The target is the immunity protein Imm1 from Actinomycetes, or possibly one domain of it.

Target sequence: MTATRALTADGTVHDSPDAEQLYDLLSELNLTFPFLVVERADGRDPEQHYIQVHLAEDGSCLVEHRDGGPDQHFRAVVGPPYAMKGHDEVAALVTSWARDDGEWRQRGQWQRVRV

Starting minibinder: QTEREAIEEALEAYMRFRPPGAEREYVEVAGRKLEYVATGSFAPEISKLTREIRRAMRRGEMTSEALAEALSDFFAEAGMEMPASLVEAAERLR

The two are predicted to dock like this:
Amino acid sequence: MTATRALTADGTVHDSPDAEQLYDLLSELNLTFPFLVVERADGRDPEQHYIQVHLAEDGSCLVEHRDGGPDQHFRAVVGPPYAMKGHDEVAALVTSWARDDGEWRQRGQWQRVRV
Amino acid sequence: QTEREAIEEALEAYMRFRPPGAEREYVEVAGRKLEYVATGSFAPEISKLTREIRRAMRRGEMTSEALAEALSDFFAEAGMEMPASLVEAAERLR
């Protein structure tokens, strides 16, 4: 198990949430509490190893991950944001990232971005 | 329009809801500046209802009648009028 730490927009912290907990946390997103951040807690630098989901005002989910440094920062828009299919896709992507199983790299159309 | 489509439209209208007096704010998380909409005391209730709706949809248990009732109860308990766009979506649940 790869240790992680999930942080919600209301300031709550969840240590190593499992797939079901991540699904619930993502289901709680709304324009008032619009983001979830999951960071590595396994010895890697959490400022340089995280994934975040941000619900935009147009209902799209902006997913970003950092893979070791600010020049390794990637963004994807995932799924239709209001349909259950789009939500399920975001949850699967974040769960894959948290497990560190590599599947998340195929689940998003990642583009490198400058911060 | 199918029942599933009506439910998804109502959910979309609900998720676009902004509490009165909401202001755009920024918080820093792990060196990242993230935008959120600061609201008063009922933001946790928005999150709770959203989670309950999605759980019910995931289990195949959400119906148009149940969603219409849940939305009506939410705004009644909050002491708020349902926004016009949500009223239209909720009417299509009937």
């Amino acid at each position: 198990m790869t240790a992680t730490r999930a942080l919600t927009a209301d300031g709550t912290v969840h240590d190593s949430p499992d797939a079901e907990q991540l699904y619930d946390l993502l289901s709680e997103l709304n324009l008032t509490f619009p983001f979830l951040v999951v960071e590595r807690a396994d010895g890697r630098d959490p400022e340089q190893h995280y994934i975040q989901v941000h619900l935009a005002e147009d209902g799209s989910c902006l997913v970003e991950h950092r893979d070791g440094g600010p020049d390794q920062h990637f963004r994807a828009v995932v799924g239709p944001p209001y349909a259950m299919k789009g939500h399920d896709e975001v949850a699967a992507l974040v769960t894959s990232w948290a497990r560190d199983d590599g599947e998340w790299r195929q689940r998003g159309q990642w583009q490198r971005v400058r911060v | 329009q199918t029942e599933r489509e009506a439910i998804e439209e109502a959910l979309e209208a609900y998720m676009r809801f902004r509490p009165p007096g909401a202001e755009r704010e920024y918080v820093e998380v792990a060196g990242r500046k993230l935008e959120y909409v600061a609201t008063g005391s009922f933001a946790p209730e928005i999150s709770k209802l959203t989670r309950e709706i999605r759980r019910a949809m995931r289990r195949g248990e959400m119906t148009s009648e149940a969603l219409a009732e849940a939305l009506s109860d939410f705004f009644a308990e909050a002491g708020m009028e349902m926004p016009a766009s949500l009223v239209e979506a909720a009417e299509r649940l009937r």

Every structure and outcome here comes from a prediction model, so effects on binding are presumably reasonable guesses, and none has been measured.

## Step 1

We change the binder with Arg16Ile, Arg18Asn and Arg51Asn, and it ranks worse than the start, which remains our baseline. In helix 1, Arg16 hydrogen-bonds to the target backbone at Glu57 and Asp58. Arg18 in a loop and Arg51 in helix 2 form salt bridges with target Glu57 and Glu28. The variant cannot be placed reliably, but losing positive charge opposite acidic residues is a plausible cost.

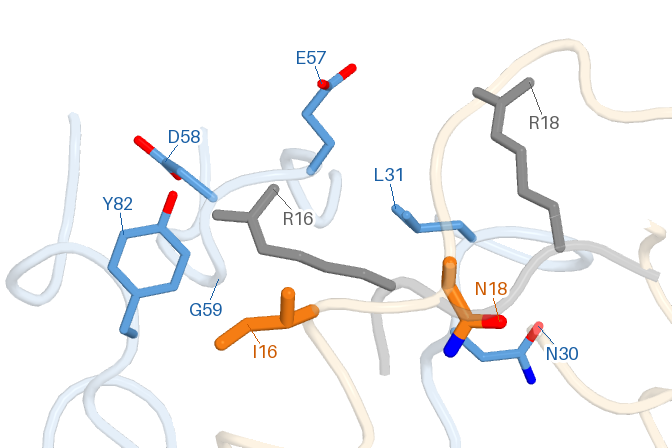
Arg16Ile and Arg18Asn near target Glu57, Asp58 and Tyr82, with old side chains gray, new ones orange and target residues blue. The close-ups each come from a single predicted structure, whose polar contacts are dashed; the description keeps to bonds found in a majority of the models.

## Step 2

Arg16Gln with Arg54Tyr comes out about level, so the baseline stays. Arg16 gives up its charge, as does Arg54, which lies in helix 2 against target Ser27 and His87. The variant's position is too uncertain to show what the replacements do.

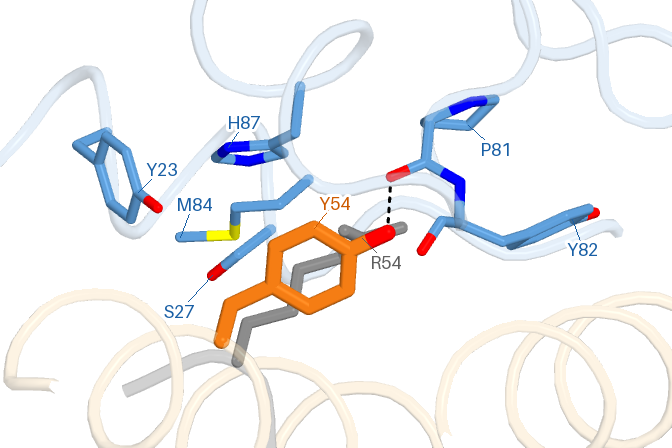
Arg54Tyr with target Tyr23, Ser27, Met84 and His87.

## Step 3

Glu12Phe with Ala38Lys outperforms the baseline in silico and takes its place. In helix 1, Glu12 touches target Tyr82, while Phe12 also reaches Asp58 and Gly59. The ring probably covers this patch better and removes a negative charge near Asp58. Position 38, in strand 2, has no steady contact either way, though we cannot exclude a contribution.

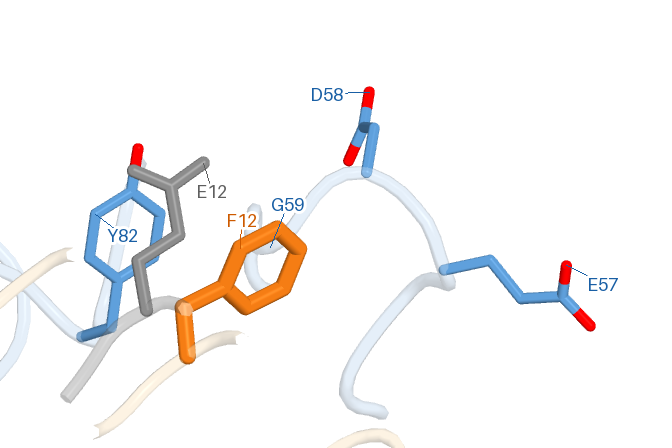
Glu12Phe with target Asp58, Gly59 and Tyr82.

## Step 4

Met15Gln and Leu34Arg leave the ranking essentially unchanged, and we keep neither. In helix 1, Gln15 trades methionine's contact with target Leu55 for a hydrogen bond to the Leu29 backbone. In strand 2, Arg34 still meets target Phe35 and Gln52, now hydrogen-bonding to the latter and reaching Val37. Gains and losses may cancel.

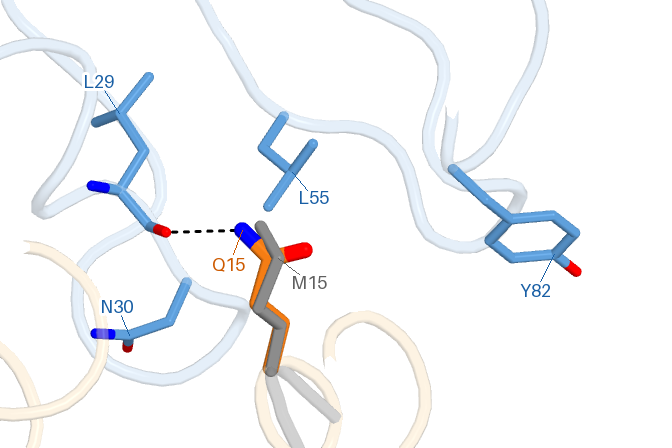
Met15Gln with target Leu29, Asn30 and Leu55.

## Step 5

With Arg18His and Arg51Gln, the design falls far behind in the prediction. Its placement is uncertain, but neither replacement offers arginine's dependable charge to target Glu57 or Glu28. Together with step 1, this suggests that at least one of these salt bridges matters.

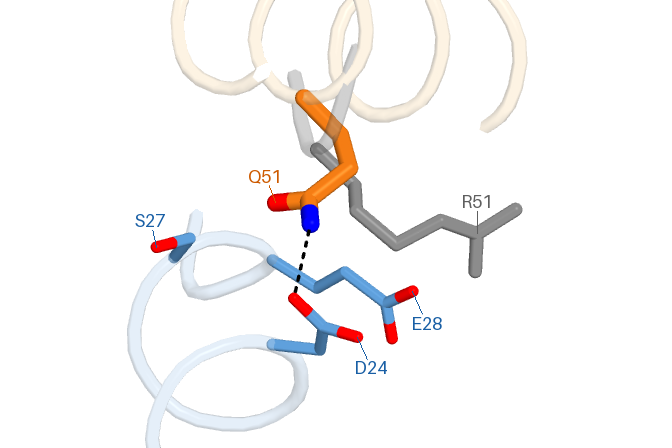
Arg51Gln with target Asp24, Ser27 and Glu28.

## Step 6

Pro19Met plus Leu34Met ranks about the same, and the baseline holds. Loop position 19 only grazes target Thr32 with either residue. Met34 keeps leucine's contacts with target Phe35 and Gln52, as we might expect from a similar hydrophobic side chain.

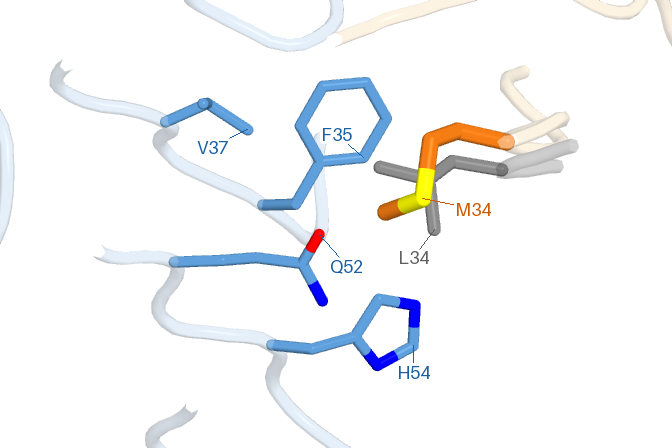
Leu34Met with target Phe35, Val37 and Gln52.

## Step 7

Met15Arg with Val27Phe is computed to be strongly unfavorable. Met15 rests against target Asn30 and Leu55, and Val27, in strand 1, against target Phe35. A charge beside the leucine or a bulky ring beside the phenylalanine could be disruptive, but the model gives no dependable arrangement to check.

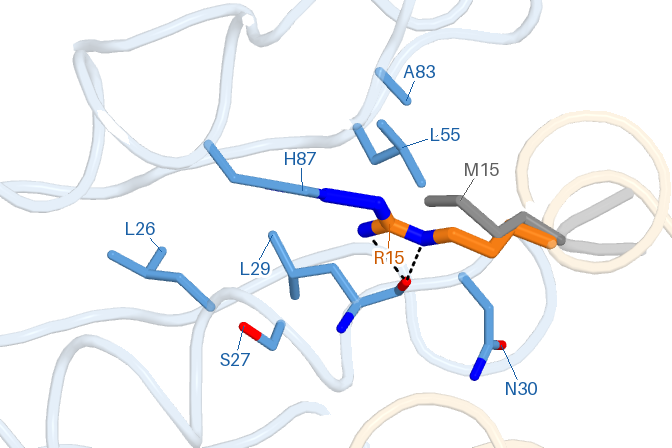
Met15Arg with target Leu29, Asn30 and Leu55.

## Step 8

Arg32Lys and Arg58Lys together underperform in silico. Arg32, in strand 2, pairs with target Glu64, while Arg58, in helix 2, pairs with target Glu20 and lies against Tyr23. Lysine preserves the charge, so arginine's reach and flat, hydrogen-bonding tip may matter, although the variant's contacts are unresolved.

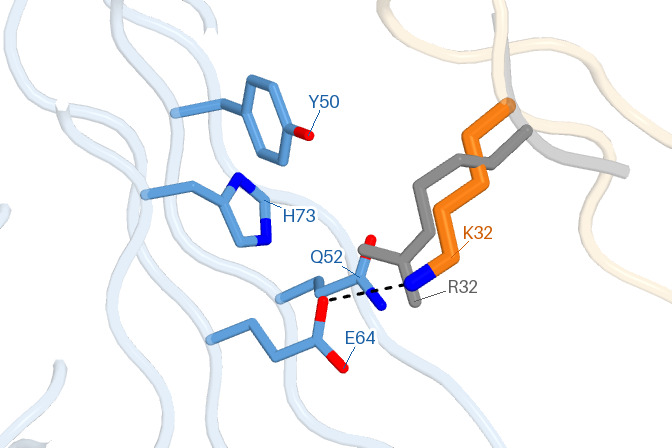
Arg32Lys with target Tyr50, Gln52 and Glu64.

## Step 9

Arg32Lys returns with Glu35Leu, and the pair ranks worse. Glu35, in strand 2, only brushes target Pro34 and Phe35, and the variant has no trustworthy placement. Suspicion falls on Lys32, shared with step 8, but it is never tested alone.

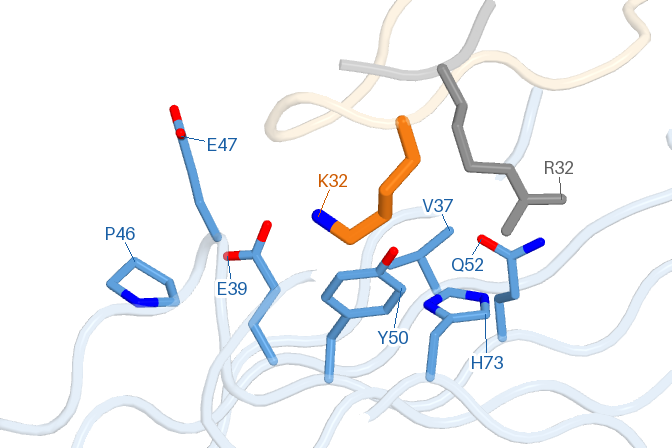
Arg32Lys with target Glu39, Pro46 and Tyr50.

## Step 10

Tyr36Leu with Thr50Gln comes out ahead in the prediction and becomes the baseline. In helix 2, Thr50 simply touches target Glu28. The longer Gln50 keeps that contact and hydrogen-bonds to Asn30 and the backbone of Ser27 and Leu29, so its amide seems well suited to this helix end.

In strand 2, Leu36 adds target Gly11 to tyrosine's contact with Ala9. The backbone hydrogen bonding of binder Val37 also shifts from target Thr32 to Ala9. Either change could be contributing.

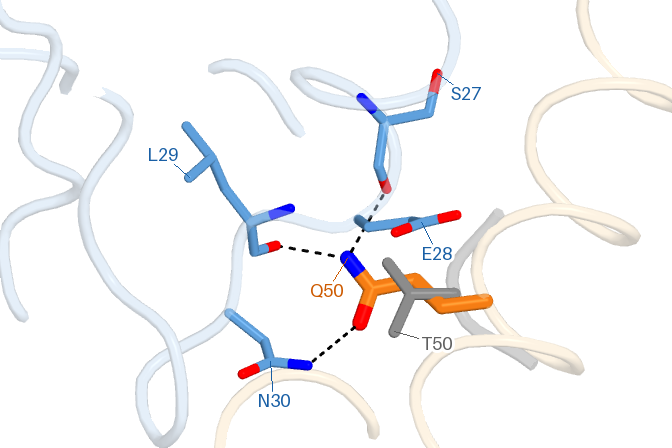
Thr50Gln with target Ser27, Glu28, Leu29 and Asn30.

## Step 11

Gln50Phe with Arg58Glu ranks far worse. The model cannot settle on an interface, but the chemistry suggests why. Phenylalanine cannot make glutamine's side-chain hydrogen bonds, and Glu58 puts a negative charge where arginine paired with target Glu20.

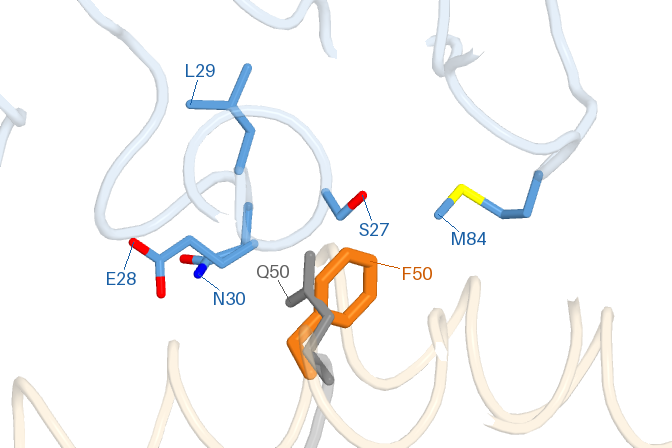
Gln50Phe with target Ser27, Glu28, Leu29 and Asn30.

## Step 12

Ala22Val with Val37Thr is computed to be favorable, and we carry both forward. In strand 2, Thr37 keeps valine's contacts with target Thr32 and Phe33 and its backbone bond to Ala9. It adds a hydrogen bond to the Thr32 backbone, plausibly by offering a hydroxyl within much the same shape. Val22, in strand 1, just reaches target Thr32, where alanine had no steady contact.

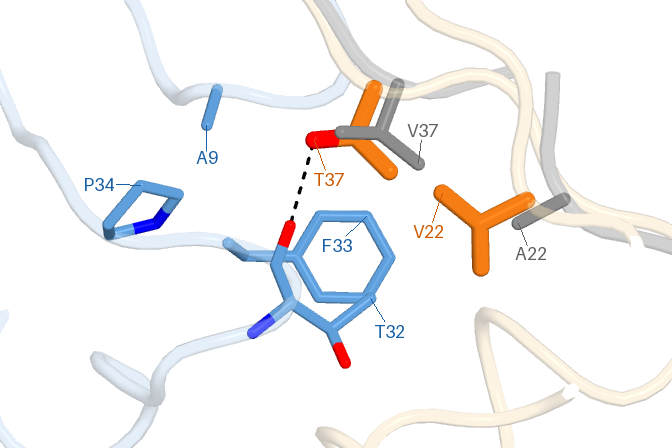
Val37Thr and Ala22Val with target Ala9, Thr32 and Phe33.

## Step 13

Met15Gln with Leu49Gln underperforms by a wide margin in silico. In this baseline, Met15 touches target Tyr82 as well as Asn30 and Leu55. Leu49, in helix 2, has no steady target contact and may support the binder's own fold. Both become polar, and the resulting complex is too uncertain to interpret.

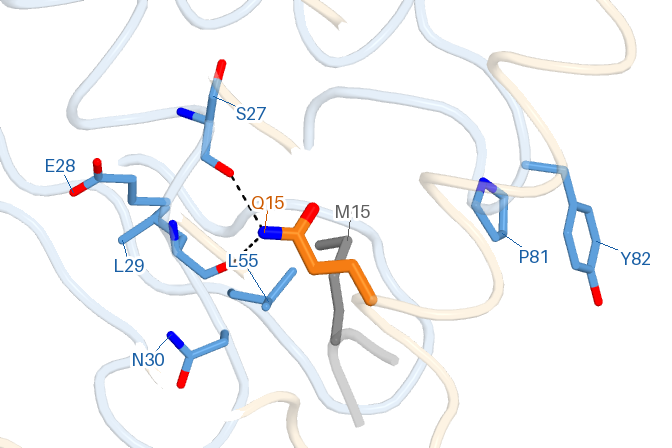
Met15Gln with target Asn30, Leu55 and Tyr82.

## Step 14

Met15Gln, now with Lys33Glu, also lands far behind in the prediction. Gln15 hydrogen-bonds to the target's Leu29 backbone but loses Leu55 and Tyr82. Position 33, in strand 2, has no steady contact before or after. Glutamine was tolerated in step 4, so the cost may depend on the newer baseline or on the accompanying change.

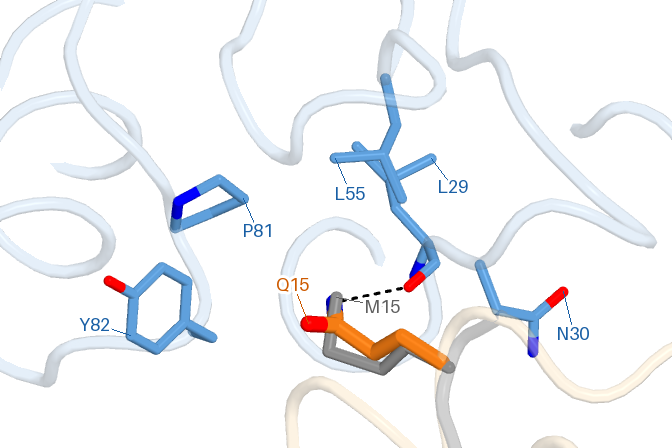
Met15Gln with target Leu29, Asn30, Leu55 and Tyr82.

## Step 15

Leu34Phe and Ser47Pro rank far worse. Leu34 now sits against target Leu7, Phe35 and Val37, where a rigid ring may crowd. Ser47 touches target Glu28 from helix 2, which proline could distort. With no reliable placement, both explanations are conjecture.

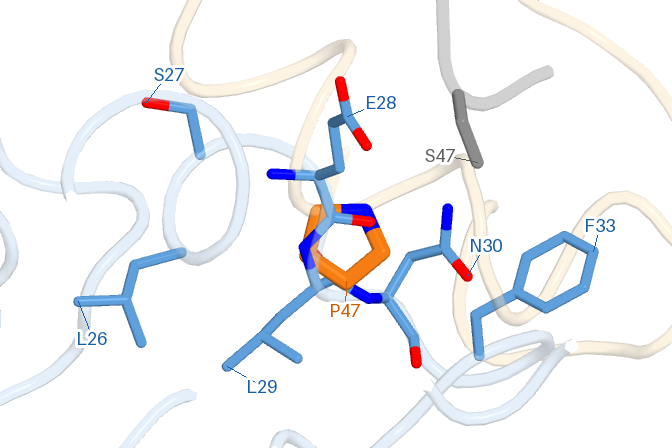
Ser47Pro, with the variant laid onto the earlier design's pose, near target Glu28, Asn30 and Phe33.

## Step 16

Thr37Val and Gln50Thr restore the starting residues, and the result is computed to be strongly unfavorable. Both still touch the target, but Val37 loses the hydrogen bond to target Thr32, and Thr50 loses those to Ser27, Leu29 and Asn30. This supports the value of these polar side chains as a pair.

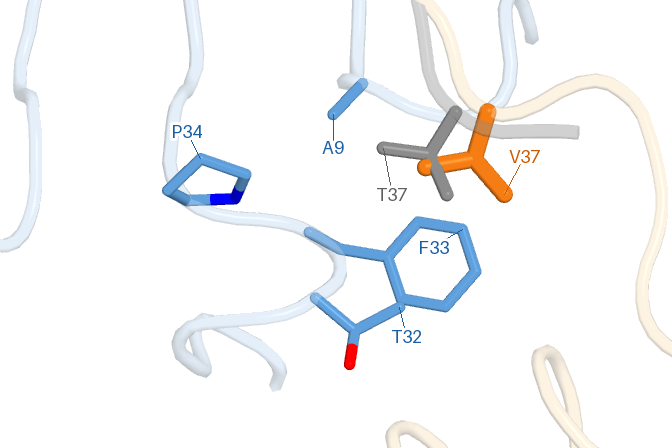
Thr37Val with target Ala9, Thr32 and Phe33.

## Step 17

Leu11Tyr with Leu36Met comes out behind in the prediction. In helix 1, Leu11 grazes target Tyr82, whereas Tyr11 touches Met84 and hydrogen-bonds to the Ser27 backbone. Met36 adds target Phe35 to Ala9 and Gly11. However, binder Glu8 loses its hydrogen bond to target Met84, and Phe12 loses target Asp58, so a shift in helix 1 may outweigh the gains.

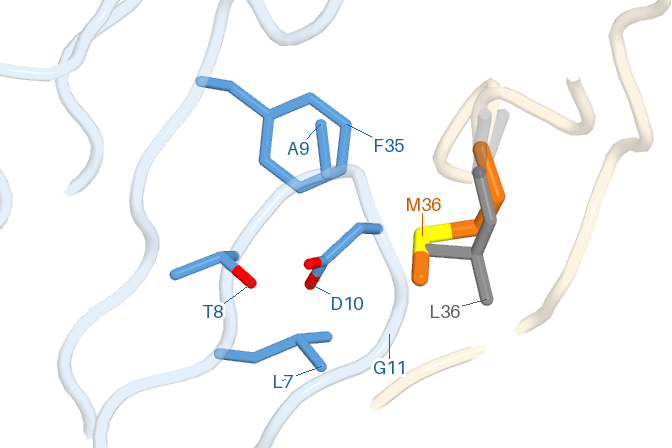
Leu36Met with target Ala9, Gly11 and Phe35.

## Step 18

Val22Asn with Arg54Ile ranks worse. Asn22 loses the light touch on target Thr32, and binder Arg24 loses its hydrogen bond there. Ile54 keeps target Ser27 and gains Met84, but gives up His87 and arginine's hydrogen bonds to the Pro81 and Tyr82 backbone. We cannot tell which change is responsible.

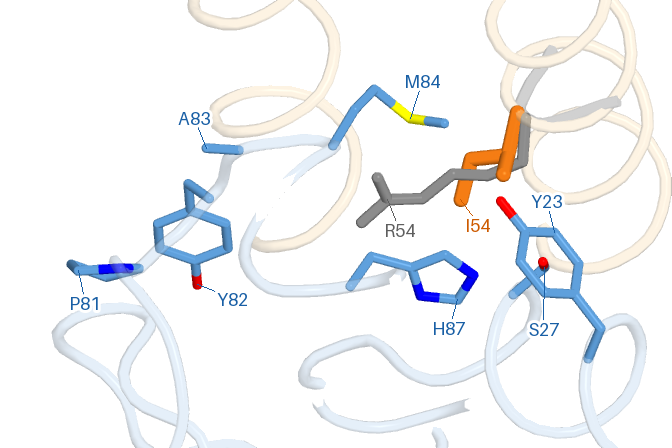
Arg54Ile with target Ser27, Tyr82, Met84 and His87.

## Step 19

Thr39Gly, Arg54Ile and Arg59Asp outperform the baseline by a large margin in silico, and all are kept. This time Ile54 nestles among target Tyr23, Ser27, Met84 and His87, a partly hydrophobic patch that plausibly suits it. Gly39 gives up a loop's faint contact with target Thr32 and Phe33, and position 59, in helix 2, has no steady contact either way.

Given step 18, isoleucine's value seems to depend on its company, and the contacts do not explain what Gly39 or Asp59 adds.

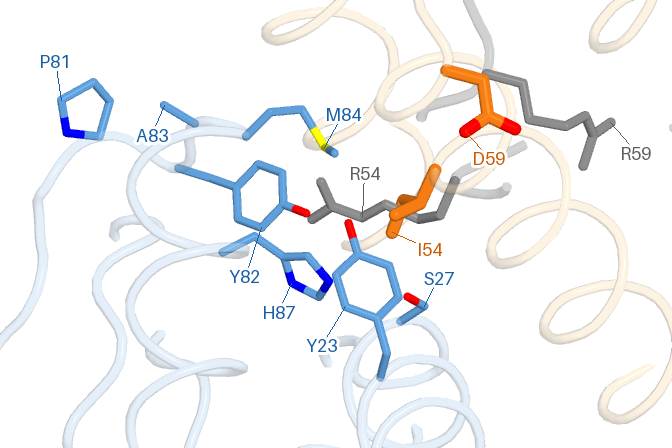
Arg54Ile and Arg59Asp with target Tyr23, Ser27, Met84 and His87.

## The overall best design

The design from step 19 ranks far better than the start and has a confidently predicted interface. It carries Glu12Phe, Ala22Val, Tyr36Leu, Val37Thr, Ala38Lys, Thr39Gly, Thr50Gln, Arg54Ile and Arg59Asp.

Final sequence: QTEREAIEEALFAYMRFRPPGVEREYVEVAGRKLELTKGGSFAPEISKLQREIIRAMRDGEMTSEALAEALSDFFAEAGMEMPASLVEAAERLR

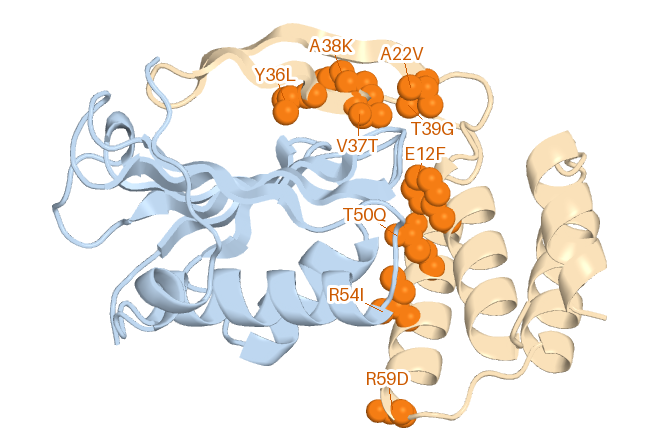
The final complex, with the target pale blue, the binder pale orange and side chains that differ from the start as orange spheres.

## What this target wants

The predictions favor hydrophobic side chains around the target's Tyr82 and Met84: an aromatic ring at binder position 12, methionine at 15 and, in the right setting, isoleucine at 54. Along strand 2, they favor leucine at 34 against target Phe35 and at 36 against Ala9 and Gly11.

Across target Ser27 to Thr32, they favor neutral polar side chains that reach the backbone, namely glutamine at 50 and threonine at 37. They also favor keeping arginine at 18, 32, 51 and 58, opposite target Glu57, Glu39, Glu28 and Glu20 in the final model.

Since every change is tested in company, the cautions are tentative. The predictions argue against replacing those arginines, even with lysine at 32, and against removing the hydrogen-bonding groups at 37 and 50. They also discourage polar or charged residues at 15, bulky rings at 11, 27 and 34, and proline at 47.